# Antibody design against a Bacillus PqqD family protein

The site on this Bacillus PqqD family protein is crowded with carboxylates, set among a few aromatic and aliphatic side chains on a mostly helical surface. A binder has to cover that surface while making up for the water those charged groups lose.

Target sequence: MTKYIRNPFVNSRVINNKFYISNHKQGYELNEVSKEIWVLLKNPTSINDITHYIIEEFDGDKDEISKDIEDFIIQLHSKELVDKV

Starting antibody Fv: VH: QVQLQQSGPGLVKPSQTLSLTCGISGDSLTSDSFRWNWLRQSPSRGLEWLGRTNGGSFGENDYAVSMKSRITINPDTSRNQFSLQLNSVTPEDTAVYYCARRGRIPDSPFRLAFDVWGRGTLVTVSS VL: QSVLTQPPSASGTPGQRVTISCSGSSSNIDVGNVNWYQQVPGKPPKLLIYYNNERQSGVSDRFSGSKSGTSASLAISGLQSEDEADYYCEAYDLSLPGRVFGGGTKLTVL

The two are predicted to dock like this:
């Protein structure tokens, strides 16, 4: 199963109580759920495991959550914020 | 005000099936916002999560890996209750069994925690 | 053996501050969130702290939580006799997977 991990050169910061990640090109604000996903990606983690975690830890529509997580991870990878492992 | 009422026998013989029921008042079993759980507590293993159901709305039940081969949690929407069946019990299954809701916290609607608990049912597995 | 490790007991005198530790791993506390429960003998657990450091409604501000790395801590300031209870930490473990509890800490108020 494909796993993803943070790109080691991506930095994170808290500015005005908001969570940001950044590379050499651009910064990105993460909301509460996206921040939790980013924390999980400290270790190699599959989309299925991320989805299961968020479904069990957060209130929300599970089908929408699953779709949103997949889209989000693909987006992070396309921006080189995470690597495939 | 949500309350959980547990019922079921307190004595079960080895190799038989443990069966408990949890009734829900003040809330709906089928709410998308809640997870309906069974847990147990014994001196030797402390608190253990056994599994949960979403009331049959979305998604499958989820069970602790250690229990998967023996456990069934059944929602009953017509009675607004959910049950626990644990097959092939041994004396090591002696514990206080709890039903509990994992629900959203009023001041933090995206967070879930075991915020409502039943009173507990002692089940002794003995000849 | 509990996946999350707590000291089996703790004690303090009225008015003191006491802390209860919860040691986990990279598959649970390090990447996830910790809840804390108080259990008075003969009663079910009661939620105290969720999401590492947020207090449940009706819980005294004498209770606080924190986490760092693979460990979490519950602190009780201004210790009172009614704080005498068992305390449990809880988290989700990604490797099992599933919900896990600490072994519990019996707090005695001297």
């Amino acid at each position: 199963m494909t796993k993803y991990i943070r790109n080691p050169f991506v930095n994170s910061r808290v500015i005005n109580n908001k969570f940001y990640i950044s590379n050499h090109k651009q910064g990105y604000e993460l909301n509460e759920v996206s921040k939790e996903i980013w924390v999980l990606l400290k270790n190699p983690t599959s989309i299925n495991d991320i989805t299961h975690y968020i479904i069990e830890e957060f209130d929300g529509d599970k089908d929408e959550i699953s779709k949103d997580i997949e889209d989000f991870i693909i987006q992070l990878h396309s921006k080189e914020l995470v690597d495939k492992v | 005000q949500v309350q959980l009422q547990q019922s079921g026998p307190g004595l079960v013989k080895p190799s038989q099936t443990l069966s408990l029921t949890c009734g829900i008042s003040g809330d709906s079993l089928t709410s998308d916002s809640f997870r309906w759980n069974w847990l147990r507590q014994s001196p030797s293993r402390g608190l253990e999560w056994l599994g949960r159901t979403n009331g049959g709305s979305f998604g499958e039940n989820d069970y602790a890996v250690s229990m998967k081969s023996r456990i069934t949690i059944n929602p009953d929407t017509s009675r607004n209750q959910f049950s626990l069946q644990l097959n092939s019990v041994t004396p090591e299954d002696t514990a206080v069994y709890y039903c509990a809701r994992r629900g959203r916290i009023p001041d933090s609607p995206f967070r879930l925690a075991f915020d409502v608990w039943g009173r507990g049912t002692l089940v002794t597995v003995s000849s | 053996q509990s996946v999350l490790t707590q000291p089996p007991s703790a004690s303090g005198t009225p008015g003191q501050r006491v802390t209860i530790s919860c040691s986990g791993s990279s598959s649970n506390i390090d990447v996830g969130n910790v809840n804390w429960y108080q259990q008075v003998p003969g009663k079910p657990p009661k939620l105290l702290i969720y999401y590492n450091n947020e207090r449940q409604s009706g819980v005294s501000d004498r209770f606080s939580g924190s986490k760092s790395g693979t460990s979490a801590s519950l602190a009780i300031s201004g210790l009172q006799s009614e704080d005498e209870a068992d305390y449990y930490c809880e988290a989700y473990d990604l490797s099992l997977p599933g919900r896990v509890f600490g072994g519990g800490t019996k707090l005695t108020v001297l």

Numbering runs sequentially along each chain rather than by an antibody scheme. All structures and binding effects here came from computation, not experiment.

1. Light-chain N33E replaced a CDR-L1 asparagine that hydrogen-bonded to target E36 and Y53. The variant's predicted engagement with the target faded sharply relative to the starting design. No reliable binding geometry emerged, plausibly because the edit removed a hydrogen-bond donor and put a negative charge beside target E36.

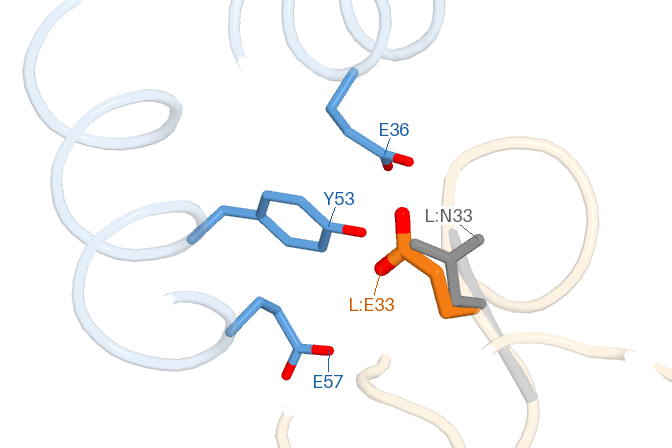
Light-chain N33E is laid onto the earlier pose, with the old side chain gray, the new one orange, and target E36, Y53 and E57 blue. Each close-up shows one of several predicted models, with close polar atoms joined by dashes; a bond that most other predictions lack is treated as absent in the text.

2. Heavy-chain F110R replaced a CDR-H3 ring that rested against target F58. With this edit, the binder was predicted to hold the target more firmly, and it became the best design so far. The arginine made a backbone-to-backbone hydrogen bond with target D59, while heavy-chain R111 gained a salt bridge to target E36 and contact with target F58. Light-chain Y51 and L94 lost contacts, but added positive charge and a resettled loop probably outweighed that.

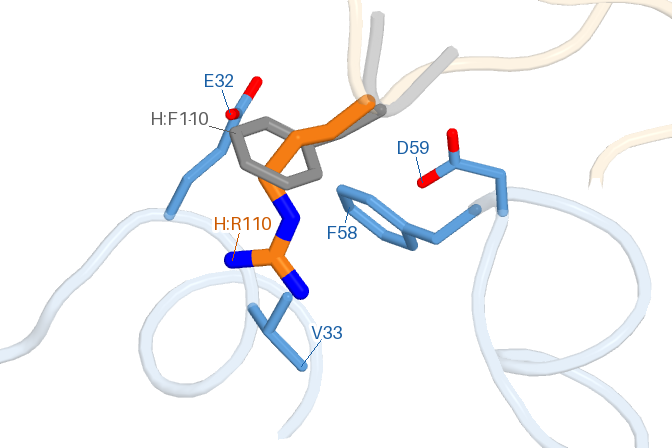
Heavy-chain F110R is shown with target E32, V33, F58 and D59.

3. Heavy-chain R35K changed a CDR-H1 arginine that hydrogen-bonded to the backbone of target I55. Once it was made, the modeled interaction was undermined, and the edit was dropped. Lysine kept that bond and packed against the same residue, while light-chain V31 lost contact with target K42. These small differences did not clearly explain the decline.

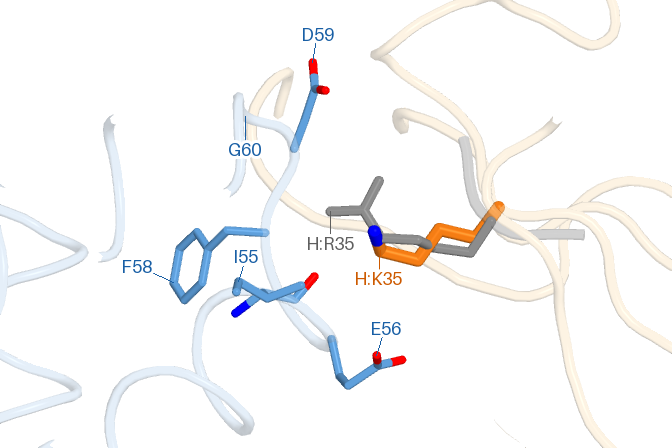
Heavy-chain R35K is shown with target I55, E56, F58, D59 and G60.

4. Heavy-chain L112N altered a CDR-H3 leucine that lay against target E57, F58 and D59 and shared a backbone hydrogen bond with E57. When it was modeled, the complex was greatly destabilized, so leucine stayed. Asparagine bonded to the backbone of target E56 and E57 but packed only against E57, and heavy-chain R110 lost its bond to target D59. Polar contacts apparently could not replace leucine's broader packing.

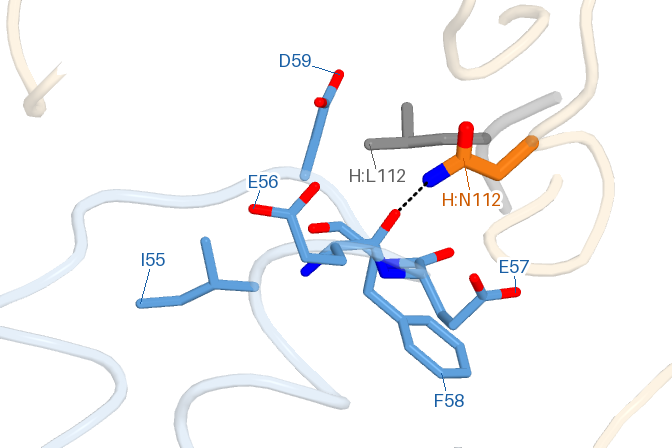
Heavy-chain L112N is shown with target residues I55 through D59.

5. Light-chain G32D added a side chain to a CDR-L1 glycine that only grazed target Y53. The variant's predicted engagement faded, and it was set aside. Aspartate packed against and hydrogen-bonded to that tyrosine, but CDR-H3 contacts shifted, costing heavy-chain R111 its salt bridge to target E32. Another carboxylate near this acidic surface may have cost more than the new contacts returned.

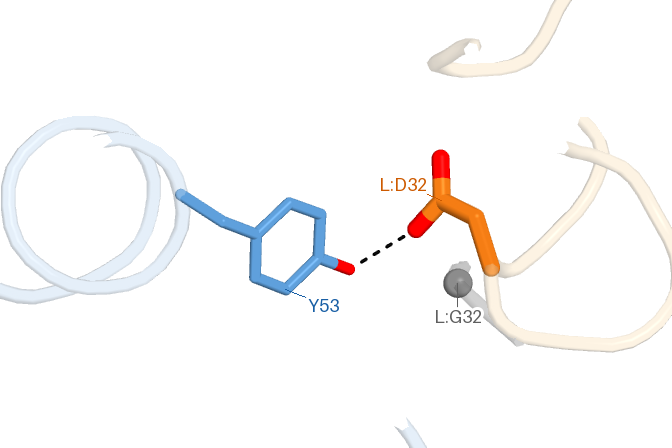
Light-chain G32D is shown with target Y53.

6. Heavy-chain R102L removed a CDR-H3 arginine that formed a salt bridge with target E57 and a hydrogen bond to the backbone of target E56. With leucine, the binder was predicted to hold the target far less firmly, and arginine was retained. The variant could not be placed with confidence. Leucine's side chain can make neither interaction, which suggested that the arginine was an anchor.

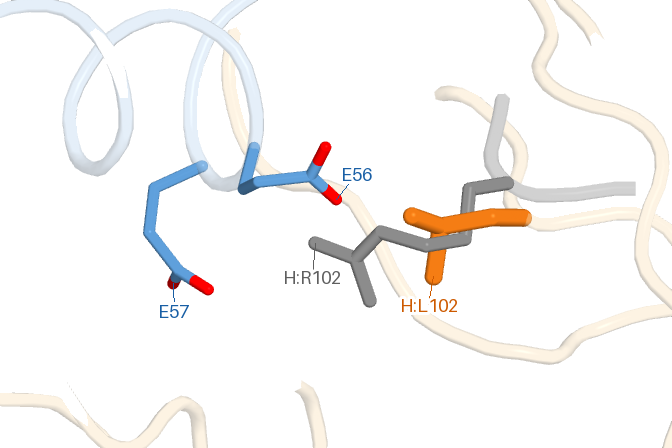
Heavy-chain R102L is shown with target E56 and E57.

7. Heavy-chain L112R put a positive charge in place of the leucine covering target E57, F58 and D59. The edit severely undermined the computed interaction and was discarded. Arginine formed a salt bridge with target D59 but gave up the packing and the backbone bond, and neighboring loop contacts rearranged. Taken with the asparagine result, this suggested that nonpolar fit mattered more here than complementary charge.

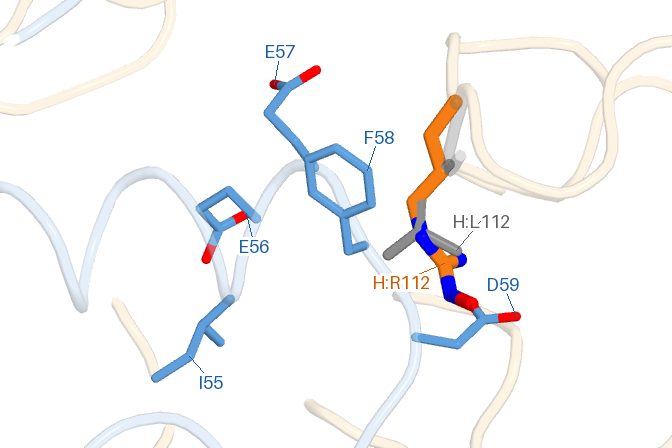
Heavy-chain L112R is shown with target residues I55 through D59.

8. Heavy-chain R52I replaced a CDR-H2 arginine paired with target E56. When it was modeled, the complex's stability was essentially unaffected, and the edit was not adopted. Isoleucine merely brushed that glutamate. The lost salt bridge may have contributed little once the cost of shedding water was paid.

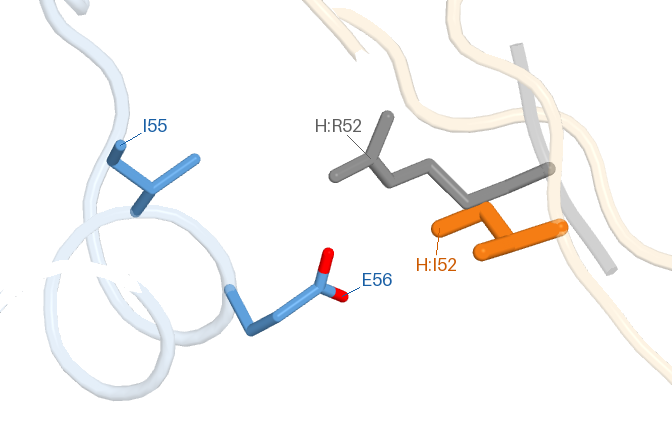
Heavy-chain R52I is shown with target I55 and E56.

9. Light-chain P97H changed a CDR-L3 proline with no consistent target contact. Predicted engagement intensified, and this candidate became the best design so far, carrying heavy-chain F110R as well. Histidine made only glancing contact with target D49. A polar partner for that aspartate or a change in loop flexibility might have helped, but so faint a contact left the cause open.

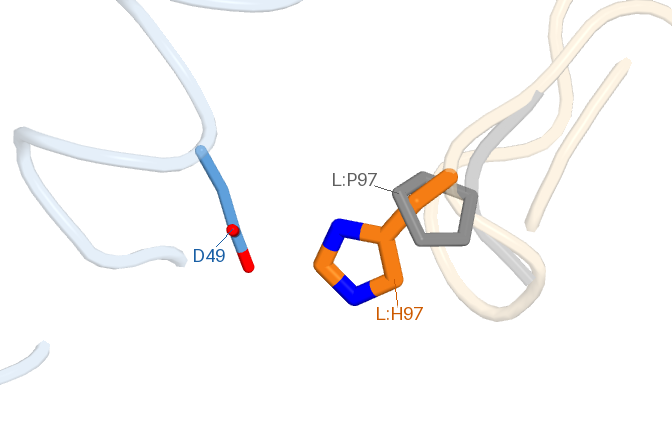
Light-chain P97H is shown with target D49.

10. Heavy-chain R110K exchanged the arginine whose backbone bonded to target D59. With lysine, the modeled binder held the target about as firmly, and arginine stayed. The backbone bond survived; elsewhere, light-chain R99 gained a salt bridge to target E56 and light-chain S26 lost its bond to target N43. Either long, positive side chain seemed adequate.

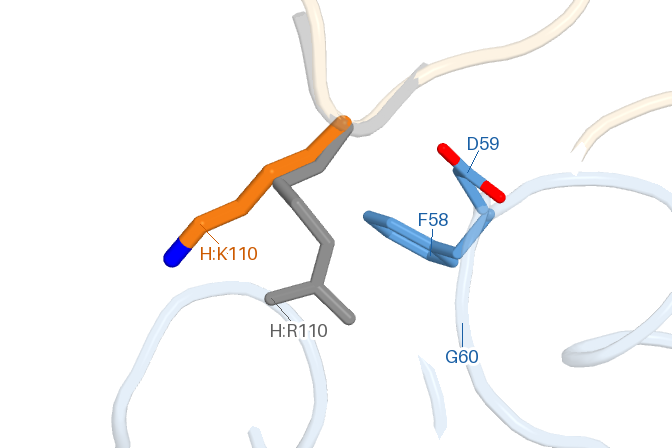
Heavy-chain R110K is shown with target F58, D59 and G60.

11. Light-chain H97L replaced the histidine at the edge of target D49. Once this edit was made, the predicted interaction was weakened, so histidine was kept. Leucine touched the aspartate just as lightly. The earlier gain therefore probably owed something to histidine's polar ring, beyond the removal of proline.

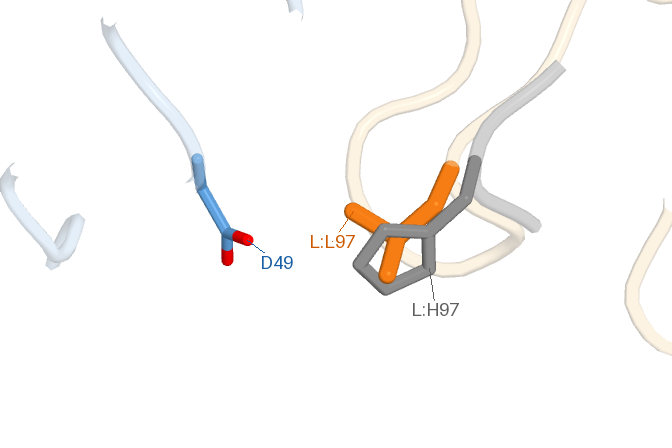
Light-chain H97L is shown with target D49.

12. Heavy-chain L112N came up again, now with light-chain H97 present and the leucine still lying against target E57, F58 and D59. The modeled complex was strongly destabilized, and the edit was rejected. Asparagine hydrogen-bonded to target E57, but the packing disappeared and the binder shifted on the target. New contacts, including a salt bridge from heavy-chain R35 to target D59, apparently failed to make up for the leucine's role in seating the loop.

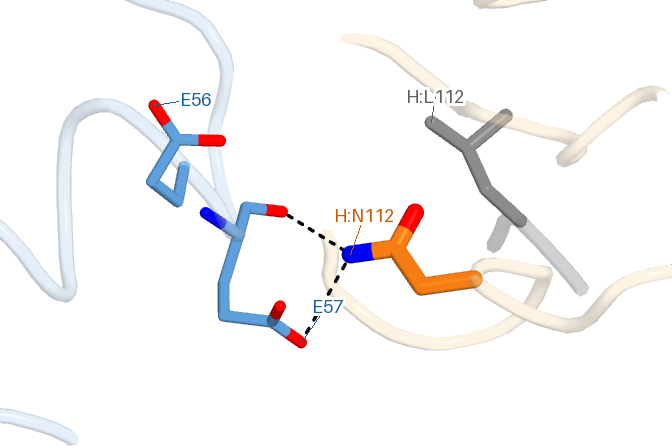
Heavy-chain L112N is shown with target E56 and E57, with the old binder laid onto the new pose.

13. Heavy-chain R104K altered a CDR-H3 arginine that formed a salt bridge with target D59. The variant's predicted engagement remained steady, and it was not carried forward. Lysine kept the bridge and also packed against the aspartate, consistent with either positive group serving here.

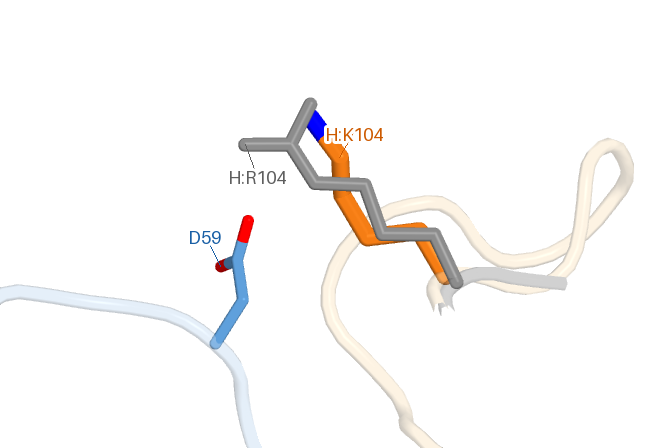
Heavy-chain R104K is shown with target D59.

14. Light-chain G32V placed a branched, nonpolar side chain on the glycine that skimmed target Y53. With valine, the binder was predicted to hold the target more firmly, making this the best design so far. Valine packed against the tyrosine. CDR-H3 also rearranged: heavy-chain P109 met target E32 and F58 and took over the backbone bond to target D59, while heavy-chain R111 lost its bridge to target E32. Since aspartate had also reached the tyrosine, the benefit probably lay in filling the space without adding negative charge.

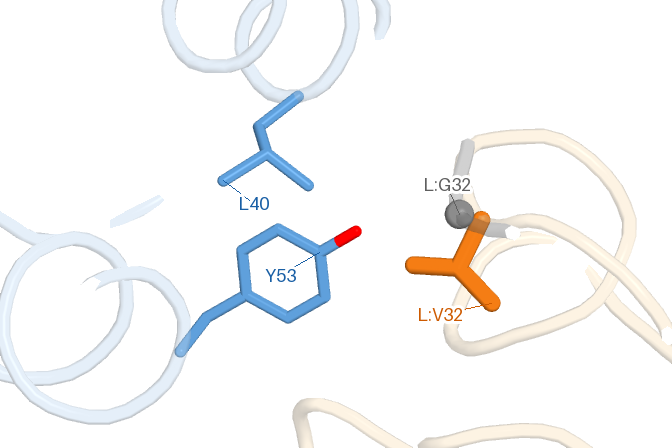
Light-chain G32V is shown with target L40 and Y53.

15. Heavy-chain E60S removed a CDR-H2 carboxylate with no persistent target contact. The computed interaction was preserved at about its previous strength, and glutamate stayed. Serine found no lasting partner either, suggesting that removing negative charge away from the contact surface offered little.

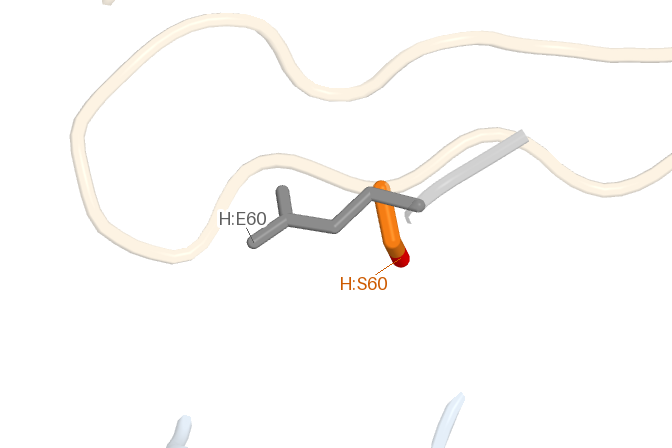
Heavy-chain E60S is shown with no target residue close enough to draw.

16. Heavy-chain F58S replaced a CDR-H2 ring that made no regular contact with the target. When it was modeled, the complex was about as stable as before, and the edit was left out. Serine also stayed clear of the target. Changes elsewhere, including a salt bridge between heavy-chain E60 and target K62, apparently had little net effect.

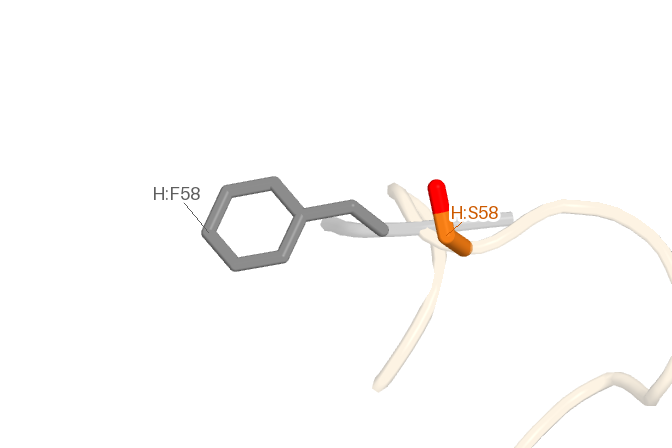
Heavy-chain F58S is shown with no target residue near enough to include.

17. Heavy-chain L29I swapped isomers at a CDR-H1 position without sustained target contact. Predicted engagement remained level, and leucine was retained. Isoleucine likewise made no lasting contact, although the bridge from heavy-chain E60 to target K62 appeared again. A conservative edit off the interface presumably had little to act on.

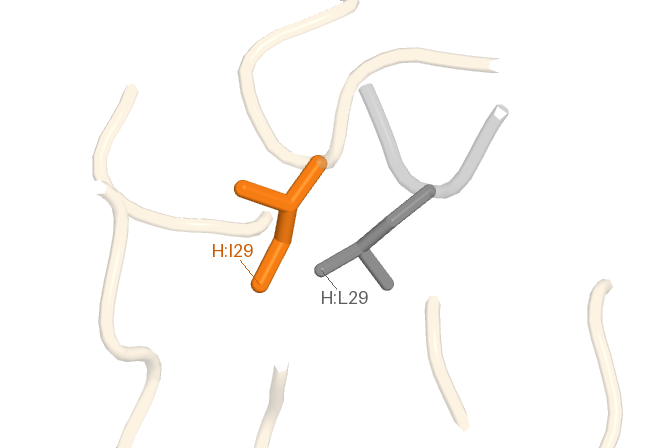
Heavy-chain L29I is shown with no target residue in drawing range.

18. Light-chain R99Y replaced a CDR-L3 arginine salt-bridged to target E57. With tyrosine, the binder was predicted to hold the target about as firmly, and arginine stayed. Tyrosine hydrogen-bonded to and packed against that glutamate. This may have offset the loss of both the salt bridge and the hydrogen bonds from heavy-chain D62 and R102.

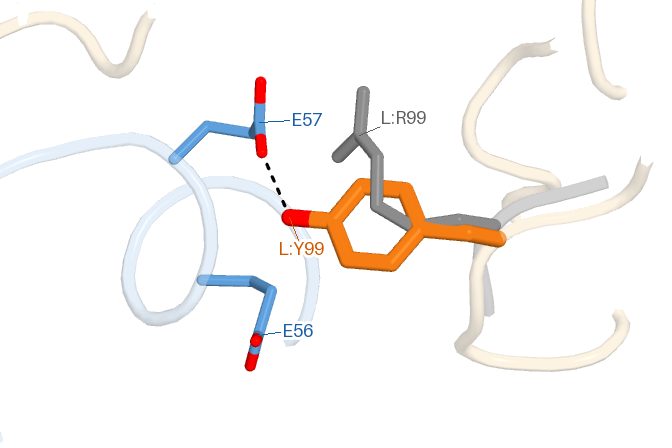
Light-chain R99Y is shown with target E56 and E57.

The best design overall was candidate 14, combining heavy-chain F110R with light-chain P97H and G32V. It was predicted to bind far better than the starting design, and its interface was modeled with confidence.

Final sequence: VH: QVQLQQSGPGLVKPSQTLSLTCGISGDSLTSDSFRWNWLRQSPSRGLEWLGRTNGGSFGENDYAVSMKSRITINPDTSRNQFSLQLNSVTPEDTAVYYCARRGRIPDSPRRLAFDVWGRGTLVTVSS VL: QSVLTQPPSASGTPGQRVTISCSGSSSNIDVVNVNWYQQVPGKPPKLLIYYNNERQSGVSDRFSGSKSGTSASLAISGLQSEDEADYYCEAYDLSLHGRVFGGGTKLTVL

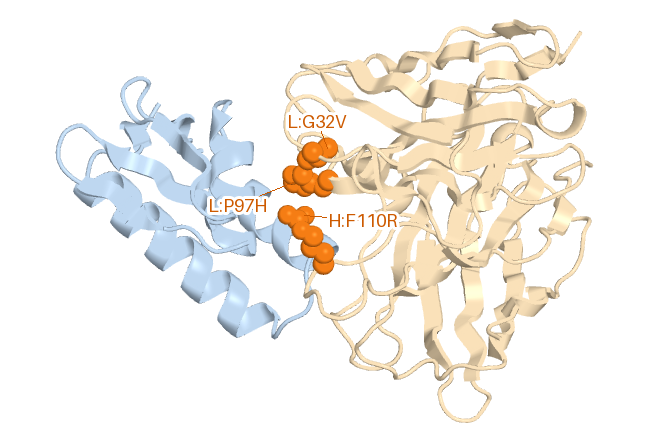
The final complex is shown with the target pale blue, the binder pale orange, and side chains that differ from the start as orange spheres.

The predictions favored a positively charged CDR-H3 facing the target's acidic residues. In the final model, heavy-chain R102 paired with target E57, heavy-chain R104 and R111 with target D59, and heavy-chain R110 with target E32 and E36. Lysine served about equally well at heavy-chain 104 and 110, though not at heavy-chain 35. The salt bridges from heavy-chain R52 and light-chain R99 each appeared replaceable.

On the light chain, the predictions favored nonpolar packing with a polar edge. Light-chain V31, V32 and L94 together covered target V39, L40 and Y53, while light-chain Y92 bonded to target H52. Histidine was preferred to proline or leucine at light-chain 97, where it ultimately hydrogen-bonded to target D49 and rested against target H52.

The predictions argued against acidic side chains at light-chain 32 and 33, and against making heavy-chain 102 nonpolar. They also strongly preferred leucine to asparagine or arginine at heavy-chain 112, although those comparisons preceded the final model, in which heavy-chain R111 made several of the leucine's former contacts. Added hydrogen bonds or charge were not favored when they came at the expense of that packing.